# Substitutions in an antibody Fv directed at CutA

The site on the divalent-cation tolerance protein CutA from Acidobacteriota posed a mixed chemical problem. Acidic side chains, which are costly to strip of water, lay among aliphatic helix residues and tyrosines, and a binder had to accommodate both kinds of surface. All structures and effects on binding described here were computed, and none was tested by experiment.

Target sequence: MTEACVIFTTCGSEETALTIAAALVDQGVAACVNILPGLKSYYYYMGGTHLDEEVMLMIKSTKDRFEDVSQVITELHTYEVPEILMFPVEAASPAFLDWVRQSIAKPEYP

Starting Fv: VH: QVQLVQSGAEVKKPGSSVKVSCKASGYTSTISASNWVRQAPGQGLEYLGIILPIVGYTNYNEKFKGRVTITADKSTSTAYMELSSLRSEDTAVYYCARDFYYLGSEDRRKDVWGQGTMVTVSS VL: DVVMTQSPLSLPVTLGQPASISCRSSQSLLQKQGTNELYWFQQRPGQSPRRLIYQATKRASGVPDRFSGSGSGTDFTLKISRVEAEDVGVYYCMQSKSDNKTFGQGTKLEIK

Structure prediction before any mutation:
Amino acid sequence: MTEACVIFTTCGSEETALTIAAALVDQGVAACVNILPGLKSYYYYMGGTHLDEEVMLMIKSTKDRFEDVSQVITELHTYEVPEILMFPVEAASPAFLDWVRQSIAKPEYP
Amino acid sequence: QVQLVQSGAEVKKPGSSVKVSCKASGYTSTISASNWVRQAPGQGLEYLGIILPIVGYTNYNEKFKGRVTITADKSTSTAYMELSSLRSEDTAVYYCARDFYYLGSEDRRKDVWGQGTMVTVSS
Amino acid sequence: DVVMTQSPLSLPVTLGQPASISCRSSQSLLQKQGTNELYWFQQRPGQSPRRLIYQATKRASGVPDRFSGSGSGTDFTLKISRVEAEDVGVYYCMQSKSDNKTFGQGTKLEIK
């Protein structure tokens, strides 16, 4: 197991996805955010099934930044209870891990 | 609190262009979006489009694609909306706005609107 | 485009009486976990719009509790339990489920 993780959240629009992605990277809580359009979401709600179109964010960070990432997502998301799922990274290339660490180092200034 | 201050009223001839500015002042986030909405006299609200300046993303109402351009200058916290090939039906008050449809924490993301800019298109 | 249809377009009301404004969308505004991407705005005479209701049912900060929103999917309602003089203005619903936001035509509320 590395210190790295991948965090997933889903958005109702590309605009929301870009807003969240920009905030995560600009605040230094994620090294990279992939924005994956074309997600079909099938789910049950209030006695019926639904099929919606969503956008998925794949967020690369470290496990110790999960709460920081979650806070940014919650503050900017349009869903009342957004899904935020963390998956630990079993292994990654050393150069990529170094880049992730450097990209999310905690800044001493605003 | 954040304030949005727009440029002054303009009178334009048909076929010309107008560029309205919207300057954010006060504390502002680097991820601030700029939405644009217009309202013809006695008419309802009409969405024009958005820019997310930090990533350069724009999206325009299909009705106005080809005539509307939204830009931003991050160094001055100013967004601009330009509408070309003006005609009389473009006479309207033009508003910039932010955070009017995002859910934030309950009190953090309040909607902010500019004062409006009247654009009159007449011969 | 998602078409938003308001009724009535003109709403004369006696002070202290309730008011109800209907908004119907051409497509469902429902998102995952019951979130509806519908918003209500108030525009007082000579002023910029302001948000009253977000996600169909939630009051924005500073909005009096006499305002309430209800509905889901395609049919939505804004209610004012007891109209006050300051409520004069035009009310708009708006959808943000698509990136191309669209407004209803507006409902002009007047004191008769």
């Amino acid at each position: 197991m590395t210190e790295a993780c991948v965090i997933f959240t889903t958005c109702g629009s590309e605009e929301t996805a870009l807003t969240i992605a920009a905030a995560l990277v600009d605040q230094g809580v994620a090294a990279c955010v992939n924005i994956l359009p074309g997600l079909k979401s099938y789910y049950y709600y209030m006695g019926g099934t639904h099929l919606d179109e969503e956008v998925m964010l794949m967020i690369k960070s470290t496990k110790d930044r999960f709460e920081d990432v979650s806070q940014v997502i919650t503050e900017l998301h349009t869903y009342e209870v957004p899904e935020i799922l963390m998956f630990p990274v079993e292994a990654a290339s050393p150069a990529f891990l170094d880049w992730v660490r450097q990209s999310i180092a905690k800044p001493e200034y605003p | 609190q954040v304030q949005l201050v727009q440029s002054g009223a303009e009178v334009k001839k048909p076929g010309s262009s107008v560029k309205v500015s919207c300057k954010a002042s006060g504390y502002t986030s680097t991820i601030s979006a700029s939405n644009w909405v217009r309202q013809a006299p006695g008419q309802g609200l009409e969405y024009l489009g958005i820019i997310l300046p930090i990533v350069g993303y724009t999206n325009y109402n299909e009705k106005f694609k080809g005539r509307v351009t939204i830009t931003a200058d991050k160094s001055t916290s100013t967004a601009y909306m330009e509408l070309s090939s003006l005609r009389s039906e473009d006479t309207a008050v033009y508003y910039c706005a932010r955070d009017f449809y995002y859910l934030g924490s309950e009190d953090r993301r309040k909607d902010v609107w500019g004062q409006g800019t009247m654009v009159t298109v007449s011969s | 485009d998602v078409v938003m249809t308001q009724s009535p377009l003109s709403l004369p009301v006696t002070l202290g009486q309730p008011a109800s404004i209907s908004c119907r969308s051409s497509q469902s505004l429902l998102q995952k976990q019951g979130t509806n991407e519908l918003y209500w705005f108030q525009q007082r005479p000579g002023q910029s719009p302001r948000r009253l209701i977000y996600q169909a049912t939630k009051r924005a900060s500073g909005v009096p509790d006499r305002f309430s929103g209800s509905g889901s999917g395609t049919d939505f309602t804004l209610k004012i339990s007891r109209v006050e003089a300051e409520d004069v203005g035009v009310y708009y619903c708006m959808q943000s489920k698509s990136d191309n936001k669209t407004f209803g035509q507006g409902t002009k509320l007047e004191i008769k």

Numbering is sequential along each chain and follows no antibody scheme. In the starting model, the heavy chain lay against the target helices carrying Glu15, Leu18, Asp26 and Glu75, while the light chain met target Tyr43 and the loop around Tyr79.

## 1. Light Q31N + K32L + G34W

According to the structural model, light Q31N + K32L + G34W greatly decreased binding relative to the starting design. Light Lys32 in CDR-L1 had formed salt bridges with target Glu54 and Glu83 and a hydrogen bond to Thr10, which a leucine side chain cannot do. Light Gln31 had rested against target Tyr79, and light Gly34 had grazed target Tyr45. The variant could not be placed reliably, so the lost charge was only one plausible cause.

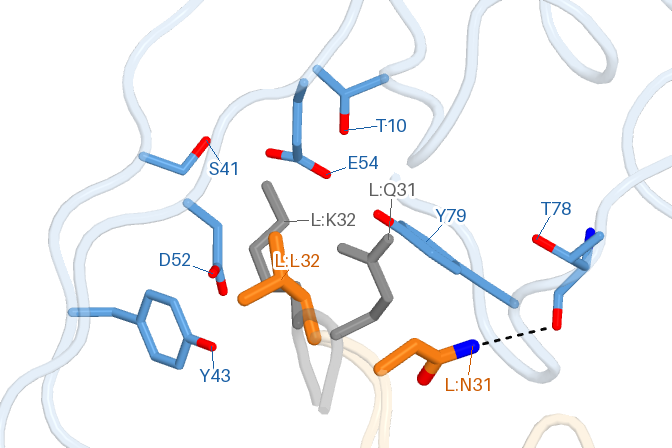
Light K32L and Q31N are shown near target Thr10, Tyr43, Glu54 and Tyr79, with old side chains gray, new ones orange and target residues blue. Each close-up shows one of several predicted models, with close polar atoms joined by dashes; the text counts only contacts that most of the models share.

## 2. Light K32V + D99L

With light K32V + D99L on the binder, predicted binding was down against the running best. Replacing light Asp99 in CDR-L3 removed a negative charge near target Glu14 and Glu15, but valine could not preserve the salt bridges of light Lys32. That loss may have outweighed any relief from repulsion, although the variant's position was too uncertain to reveal new contacts.

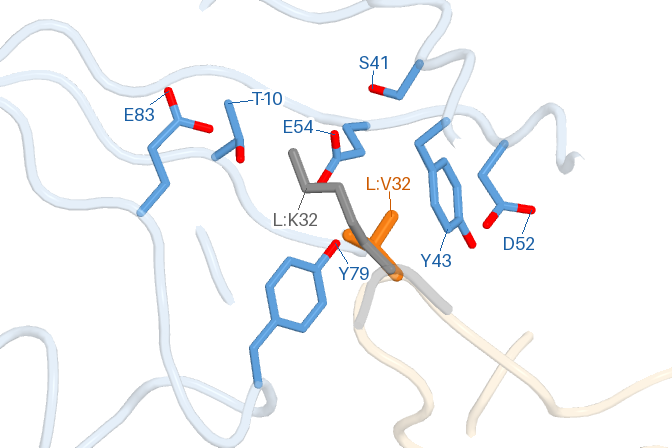
Light K32V is shown with target Tyr43, Glu54, Tyr79 and Glu83.

## 3. Heavy T30R + light Q33G

The binder with heavy T30R + light Q33G was predicted to outbind the running best, and both substitutions were carried forward. Heavy Thr30 in CDR-H1 had scarcely reached target Asp26, whereas the longer arginine lay against it and formed a salt bridge. Light Gly33 gave up glutamine's packing and hydrogen bond with target Val81, while light Gln31 and Thr35 gained hydrogen bonds to target Thr78. The new charge pair, a resettled CDR-L1 or both could have accounted for the gain.

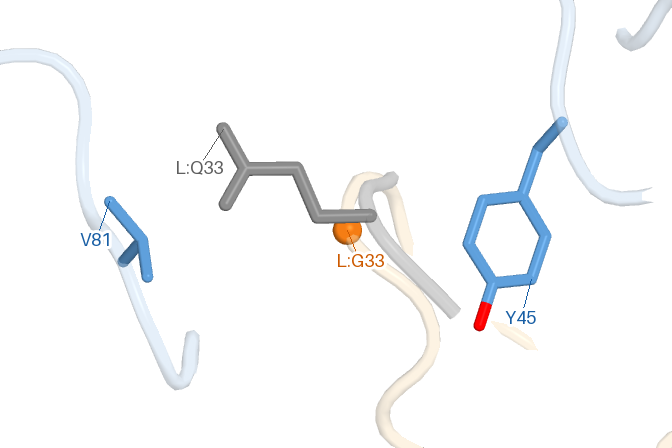
Light Q33G is shown with target Tyr45 and Val81.

## 4. Heavy Y57R + heavy S105L + light T35W

Heavy Y57R + heavy S105L + light T35W gave a far worse predicted binder. Heavy Tyr57 had packed against target Glu14 and Leu18, and heavy Ser105 had only brushed target Thr74. Light Thr35 had hydrogen-bonded to the backbone of target Thr78, where tryptophan may have been too bulky. No dependable complex emerged to separate these effects.

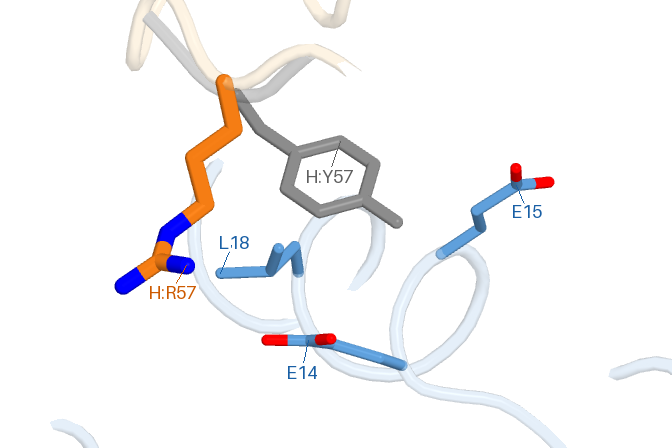
Heavy Y57R is overlaid on the earlier design's pose beside target Glu14, Glu15 and Leu18.

## 5. Heavy Y57W

When the binder was modified by heavy Y57W, its predicted affinity rose, and it became the running best. The CDR-H2 tryptophan retained tyrosine's packing against target Glu14 and Leu18, extended it to Glu15 and hydrogen-bonded to Glu14. The indole probably suited this helix because it combined a broader face with a hydrogen-bond donor.

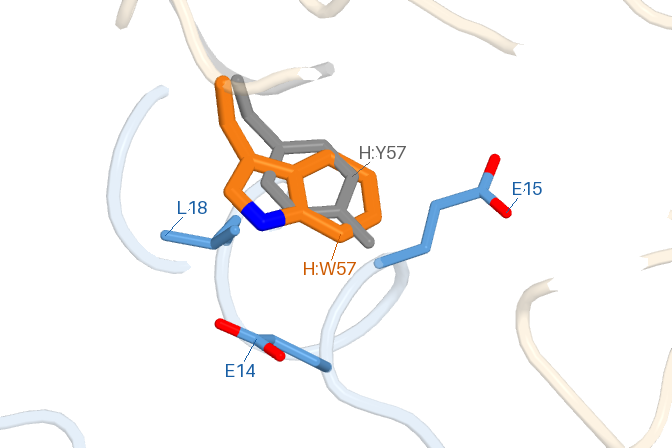
Heavy Y57W is shown with target Glu14, Glu15 and Leu18.

## 6. Heavy I31W + heavy W57Q + light G33Y

According to the model, heavy I31W + heavy W57Q + light G33Y sharply decreased binding. Glutamine removed the newly acquired indole. Large rings also replaced heavy Ile31, which had fitted against target Ala22, Ala23 and Leu76, and light Gly33, near target Tyr45. Lost packing and crowding were both possible, but the new contacts could not be established.

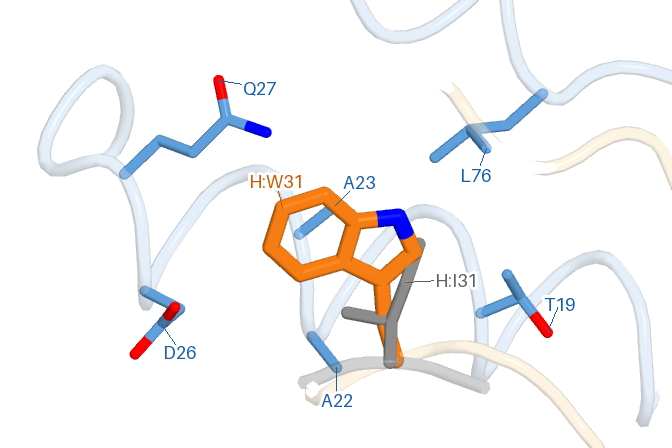
Heavy I31W is shown with target Ala22, Ala23, Asp26 and Leu76.

## 7. Heavy I31V + heavy L52Y + light K101I

With heavy I31V + heavy L52Y + light K101I, computed binding was far below the running best. Light Lys101 had formed a salt bridge with target Glu15, which isoleucine cannot supply. Valine shortened the side chain facing target Ala22 and Ala23, and tyrosine enlarged the one facing target Leu18. Any of these may have mattered, and the model offered no reliable binding geometry.

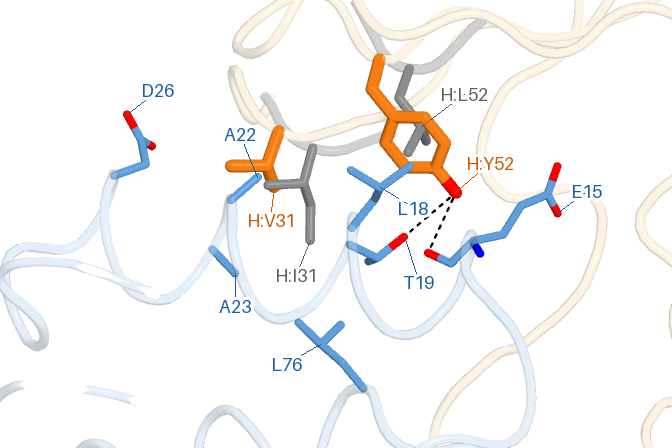
Heavy L52Y and I31V are shown with target Glu15, Leu18, Ala22 and Ala23.

## 8. Heavy L103V + heavy G104R + light L30H

The binder with heavy L103V + heavy G104R + light L30H roughly matched the running best in predicted binding and was not retained. Heavy Arg104 in CDR-H3 lay against target Glu75 and hydrogen-bonded to the Tyr79 backbone, while light His30 met target Tyr45 and His50. Both positions had previously made only glancing contact. These gains may have been offset, since heavy Val103 lost leucine's faint contacts and heavy Arg30 stopped packing against target Asp26.

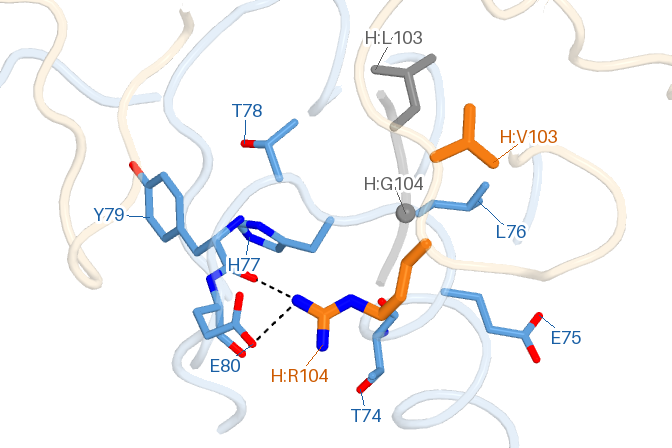
Heavy G104R and L103V are shown with target Glu75, Leu76, Thr78 and Tyr79.

## 9. Heavy I54L + V55I + D99T

Heavy I54L + V55I + D99T gave a far better predicted binder, and all three substitutions were carried forward. Heavy Val55 had hardly touched target Ala22, whereas isoleucine, one carbon larger, packed against both Leu18 and Ala22. Heavy Leu54 kept the contacts with target Ala22 and Asp26, and heavy Ile31 also reached Asp26.

Fuller coverage of this nonpolar patch was a plausible explanation, particularly as heavy Trp57 and Tyr101 lost hydrogen bonds to target Glu14 and Glu15, respectively. Heavy position 99 made no persistent contact before or after, but removing its negative charge could have helped indirectly against an acidic target.

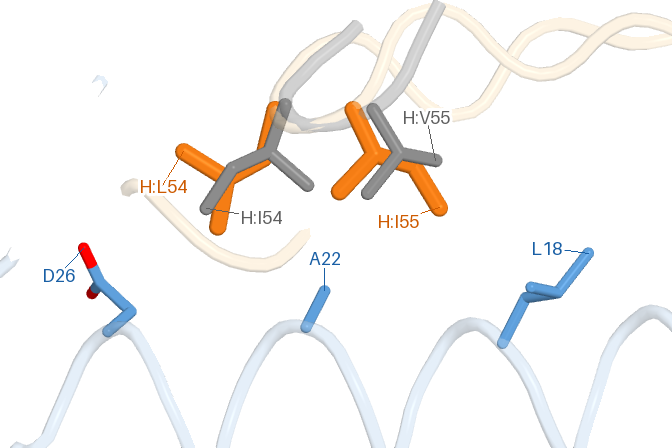
Heavy I54L and V55I are shown with target Leu18, Ala22 and Asp26.

## 10. Heavy G104A + light G34P

After modification by heavy G104A + light G34P, predicted affinity held steady, and the running best was unchanged. Heavy Ala104 preserved glycine's backbone hydrogen bond to target Glu75, and light Pro34 packed more fully against target Tyr45. Nearby, light Gln31 exchanged its hydrogen bond to target Thr78 for one to the Gly12 backbone, among other shifts that apparently balanced out.

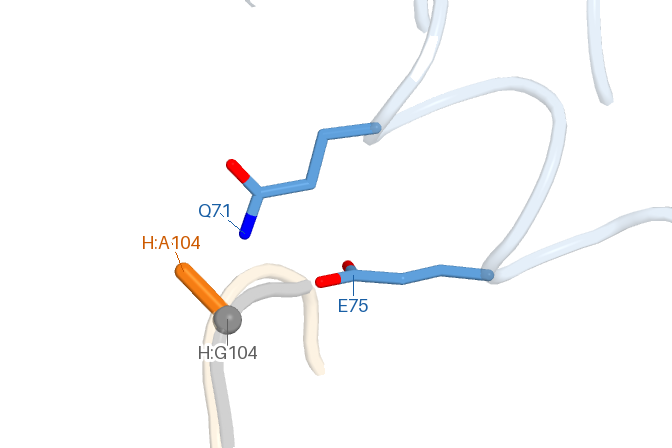
Heavy G104A is shown with target Gln71 and Glu75.

## 11. Heavy I31W + heavy I55D + light Q31K

In the structural model, heavy I31W + heavy I55D + light Q31K greatly decreased binding. Heavy Trp31 added a hydrogen bond to target Asp26 and contact with Gln27, but heavy Asp55 largely withdrew from target Leu18 and Ala22. Light Lys31 lacked glutamine's hydrogen bond to target Thr78. A carboxylate facing the nonpolar patch was a likely liability, though it was not tested alone.

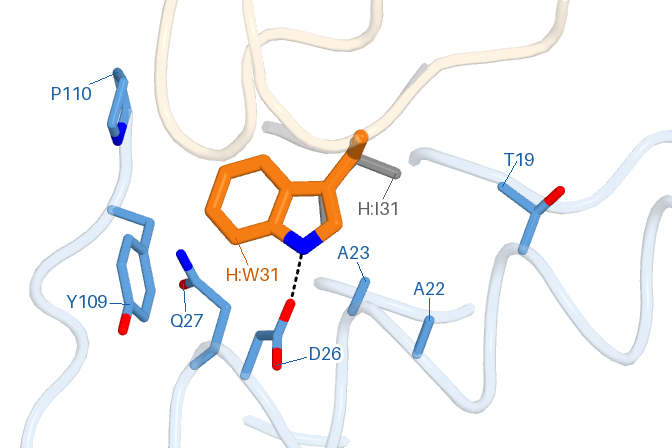
Heavy I31W is shown with target Ala23, Asp26 and Gln27.

## 12. Heavy I50L + L52G + L103T

With heavy I50L + L52G + L103T on the binder, predicted binding was down steeply against the running best. Heavy Leu50 loosened the contact with target Glu15, and heavy Gly52 lost that with target Leu18. Heavy Ile55 also ceased packing against the helix. Heavy Thr103 hydrogen-bonded to target Gln27 and still met Leu76, but lost leucine's contact with Val72. The new polar bond seemed poor compensation for so much lost packing.

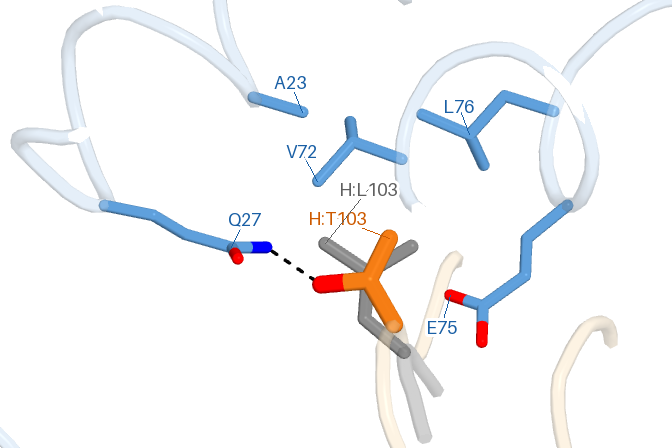
Heavy L103T is shown with target Gln27, Val72 and Leu76.

## 13. Heavy I31Y + light T35L + light D99S

The binder with heavy I31Y + light T35L + light D99S was predicted to roughly match the running best and was set aside. Heavy Tyr31 added hydrogen bonds to target Asp26 and Gln27, and light Ser99 removed a like charge near target Glu14. However, light Leu35 lost threonine's hydrogen bond to target Thr78, and light Gln31 lost its own. The gains and losses may have cancelled.

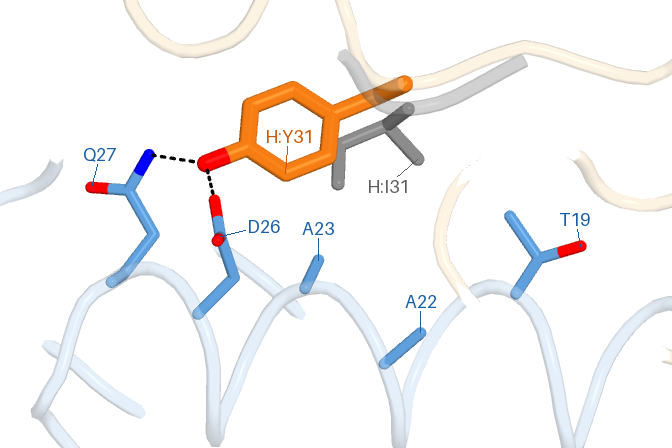
Heavy I31Y is shown with target Ala23, Asp26 and Gln27.

## 14. Light Q31E

Light Q31E gave essentially no change in predicted binding and was not kept. Glutamate reproduced glutamine's hydrogen bond to target Thr78 and its packing against Tyr79. Shape and hydrogen bonding therefore appeared to matter more here than neutrality.

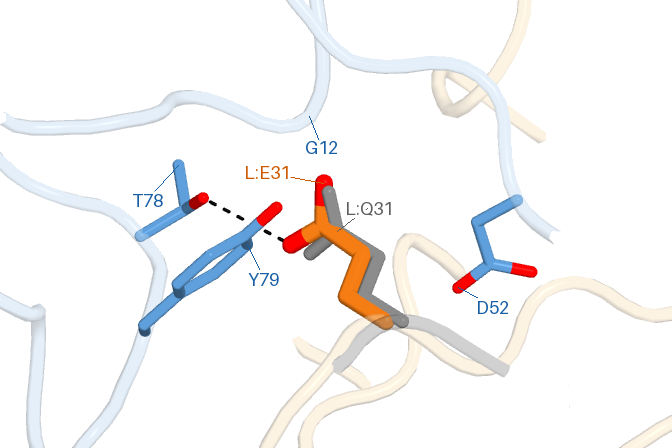
Light Q31E is shown with target Gly12, Asp52, Thr78 and Tyr79.

## 15. Heavy G104N

When the binder was modified by heavy G104N, its computed affinity held steady, and glycine was retained. Asparagine kept the backbone hydrogen bond to target Glu75 and added a bond to Gln71. The extra bond may have done little more than replace bonds to water.

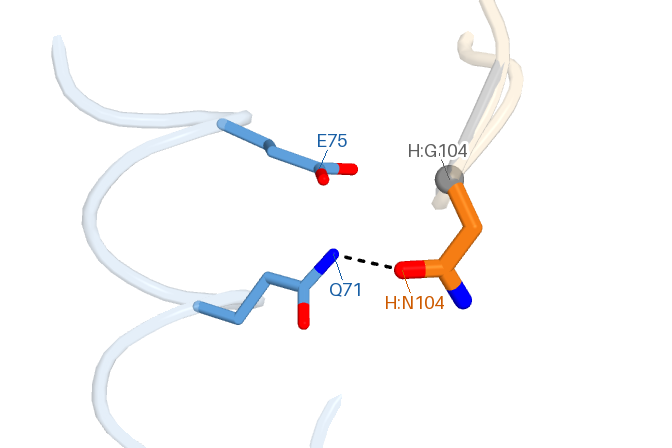
Heavy G104N is shown with target Gln71 and Glu75.

## 16. Heavy L103S + light Q31L + light K32Y

According to the model, heavy L103S + light Q31L + light K32Y strongly decreased binding. Light Tyr32 still lay against target Tyr43 and Tyr79 but lacked lysine's salt bridges to Glu54 and Glu83. Light Leu31 lost the hydrogen bond to target Thr78, and heavy Ser103 gave up leucine's packing against target Gln27, Val72 and Leu76. The polar and nonpolar losses could not be weighed separately.

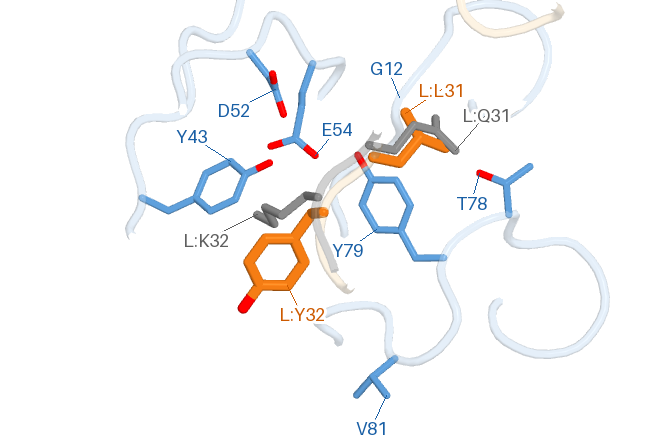
Light K32Y and Q31L are shown with target Tyr43, Glu54, Thr78 and Tyr79.

## Final design and target preferences

The best design came from trial 9 and was predicted to bind far better than the start. It carried heavy T30R + I54L + V55I + Y57W + D99T and light Q33G.

Final Fv: VH: QVQLVQSGAEVKKPGSSVKVSCKASGYTSRISASNWVRQAPGQGLEYLGIILPLIGWTNYNEKFKGRVTITADKSTSTAYMELSSLRSEDTAVYYCARTFYYLGSEDRRKDVWGQGTMVTVSS VL: DVVMTQSPLSLPVTLGQPASISCRSSQSLLQKGGTNELYWFQQRPGQSPRRLIYQATKRASGVPDRFSGSGSGTDFTLKISRVEAEDVGVYYCMQSKSDNKTFGQGTKLEIK

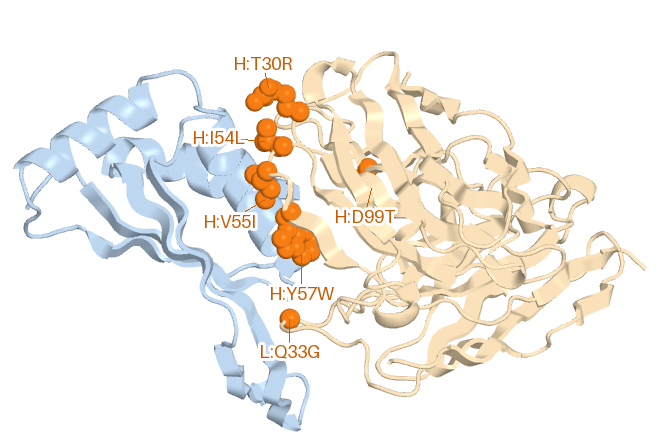
The final complex is shown with the target pale blue, the binder pale orange and side chains that differ from the start as orange spheres.

The predictions favored nonpolar coverage of the target helices. Heavy Leu52, Leu54 and Ile55 covered the patch at target Leu18 and Ala22, and heavy Leu103 met target Val72 and Leu76. Heavy Trp57 supplied a broad aromatic face and was the only gain isolated as a single substitution.

Around this packing, the favored design paired positive side chains with target acids: heavy Arg30 with Asp26, light Lys32 with Glu54 and Glu83, light Lys58 with Glu80, and light Lys101 with Glu15. Light positions 31 and 35 supplied hydrogen bonds to target Thr78, with glutamine or glutamate serving at 31. Heavy position 104 tolerated several side chains without evident benefit.

The predictions disfavored combinations that removed the charge of light Lys32 or Lys101, replaced the ring at heavy position 57 with a flexible polar chain, or put glycine at heavy 52 or aspartate at heavy 55. Overall, they favored keeping the helix packing and its surrounding salt bridges over adding hydrogen bonds.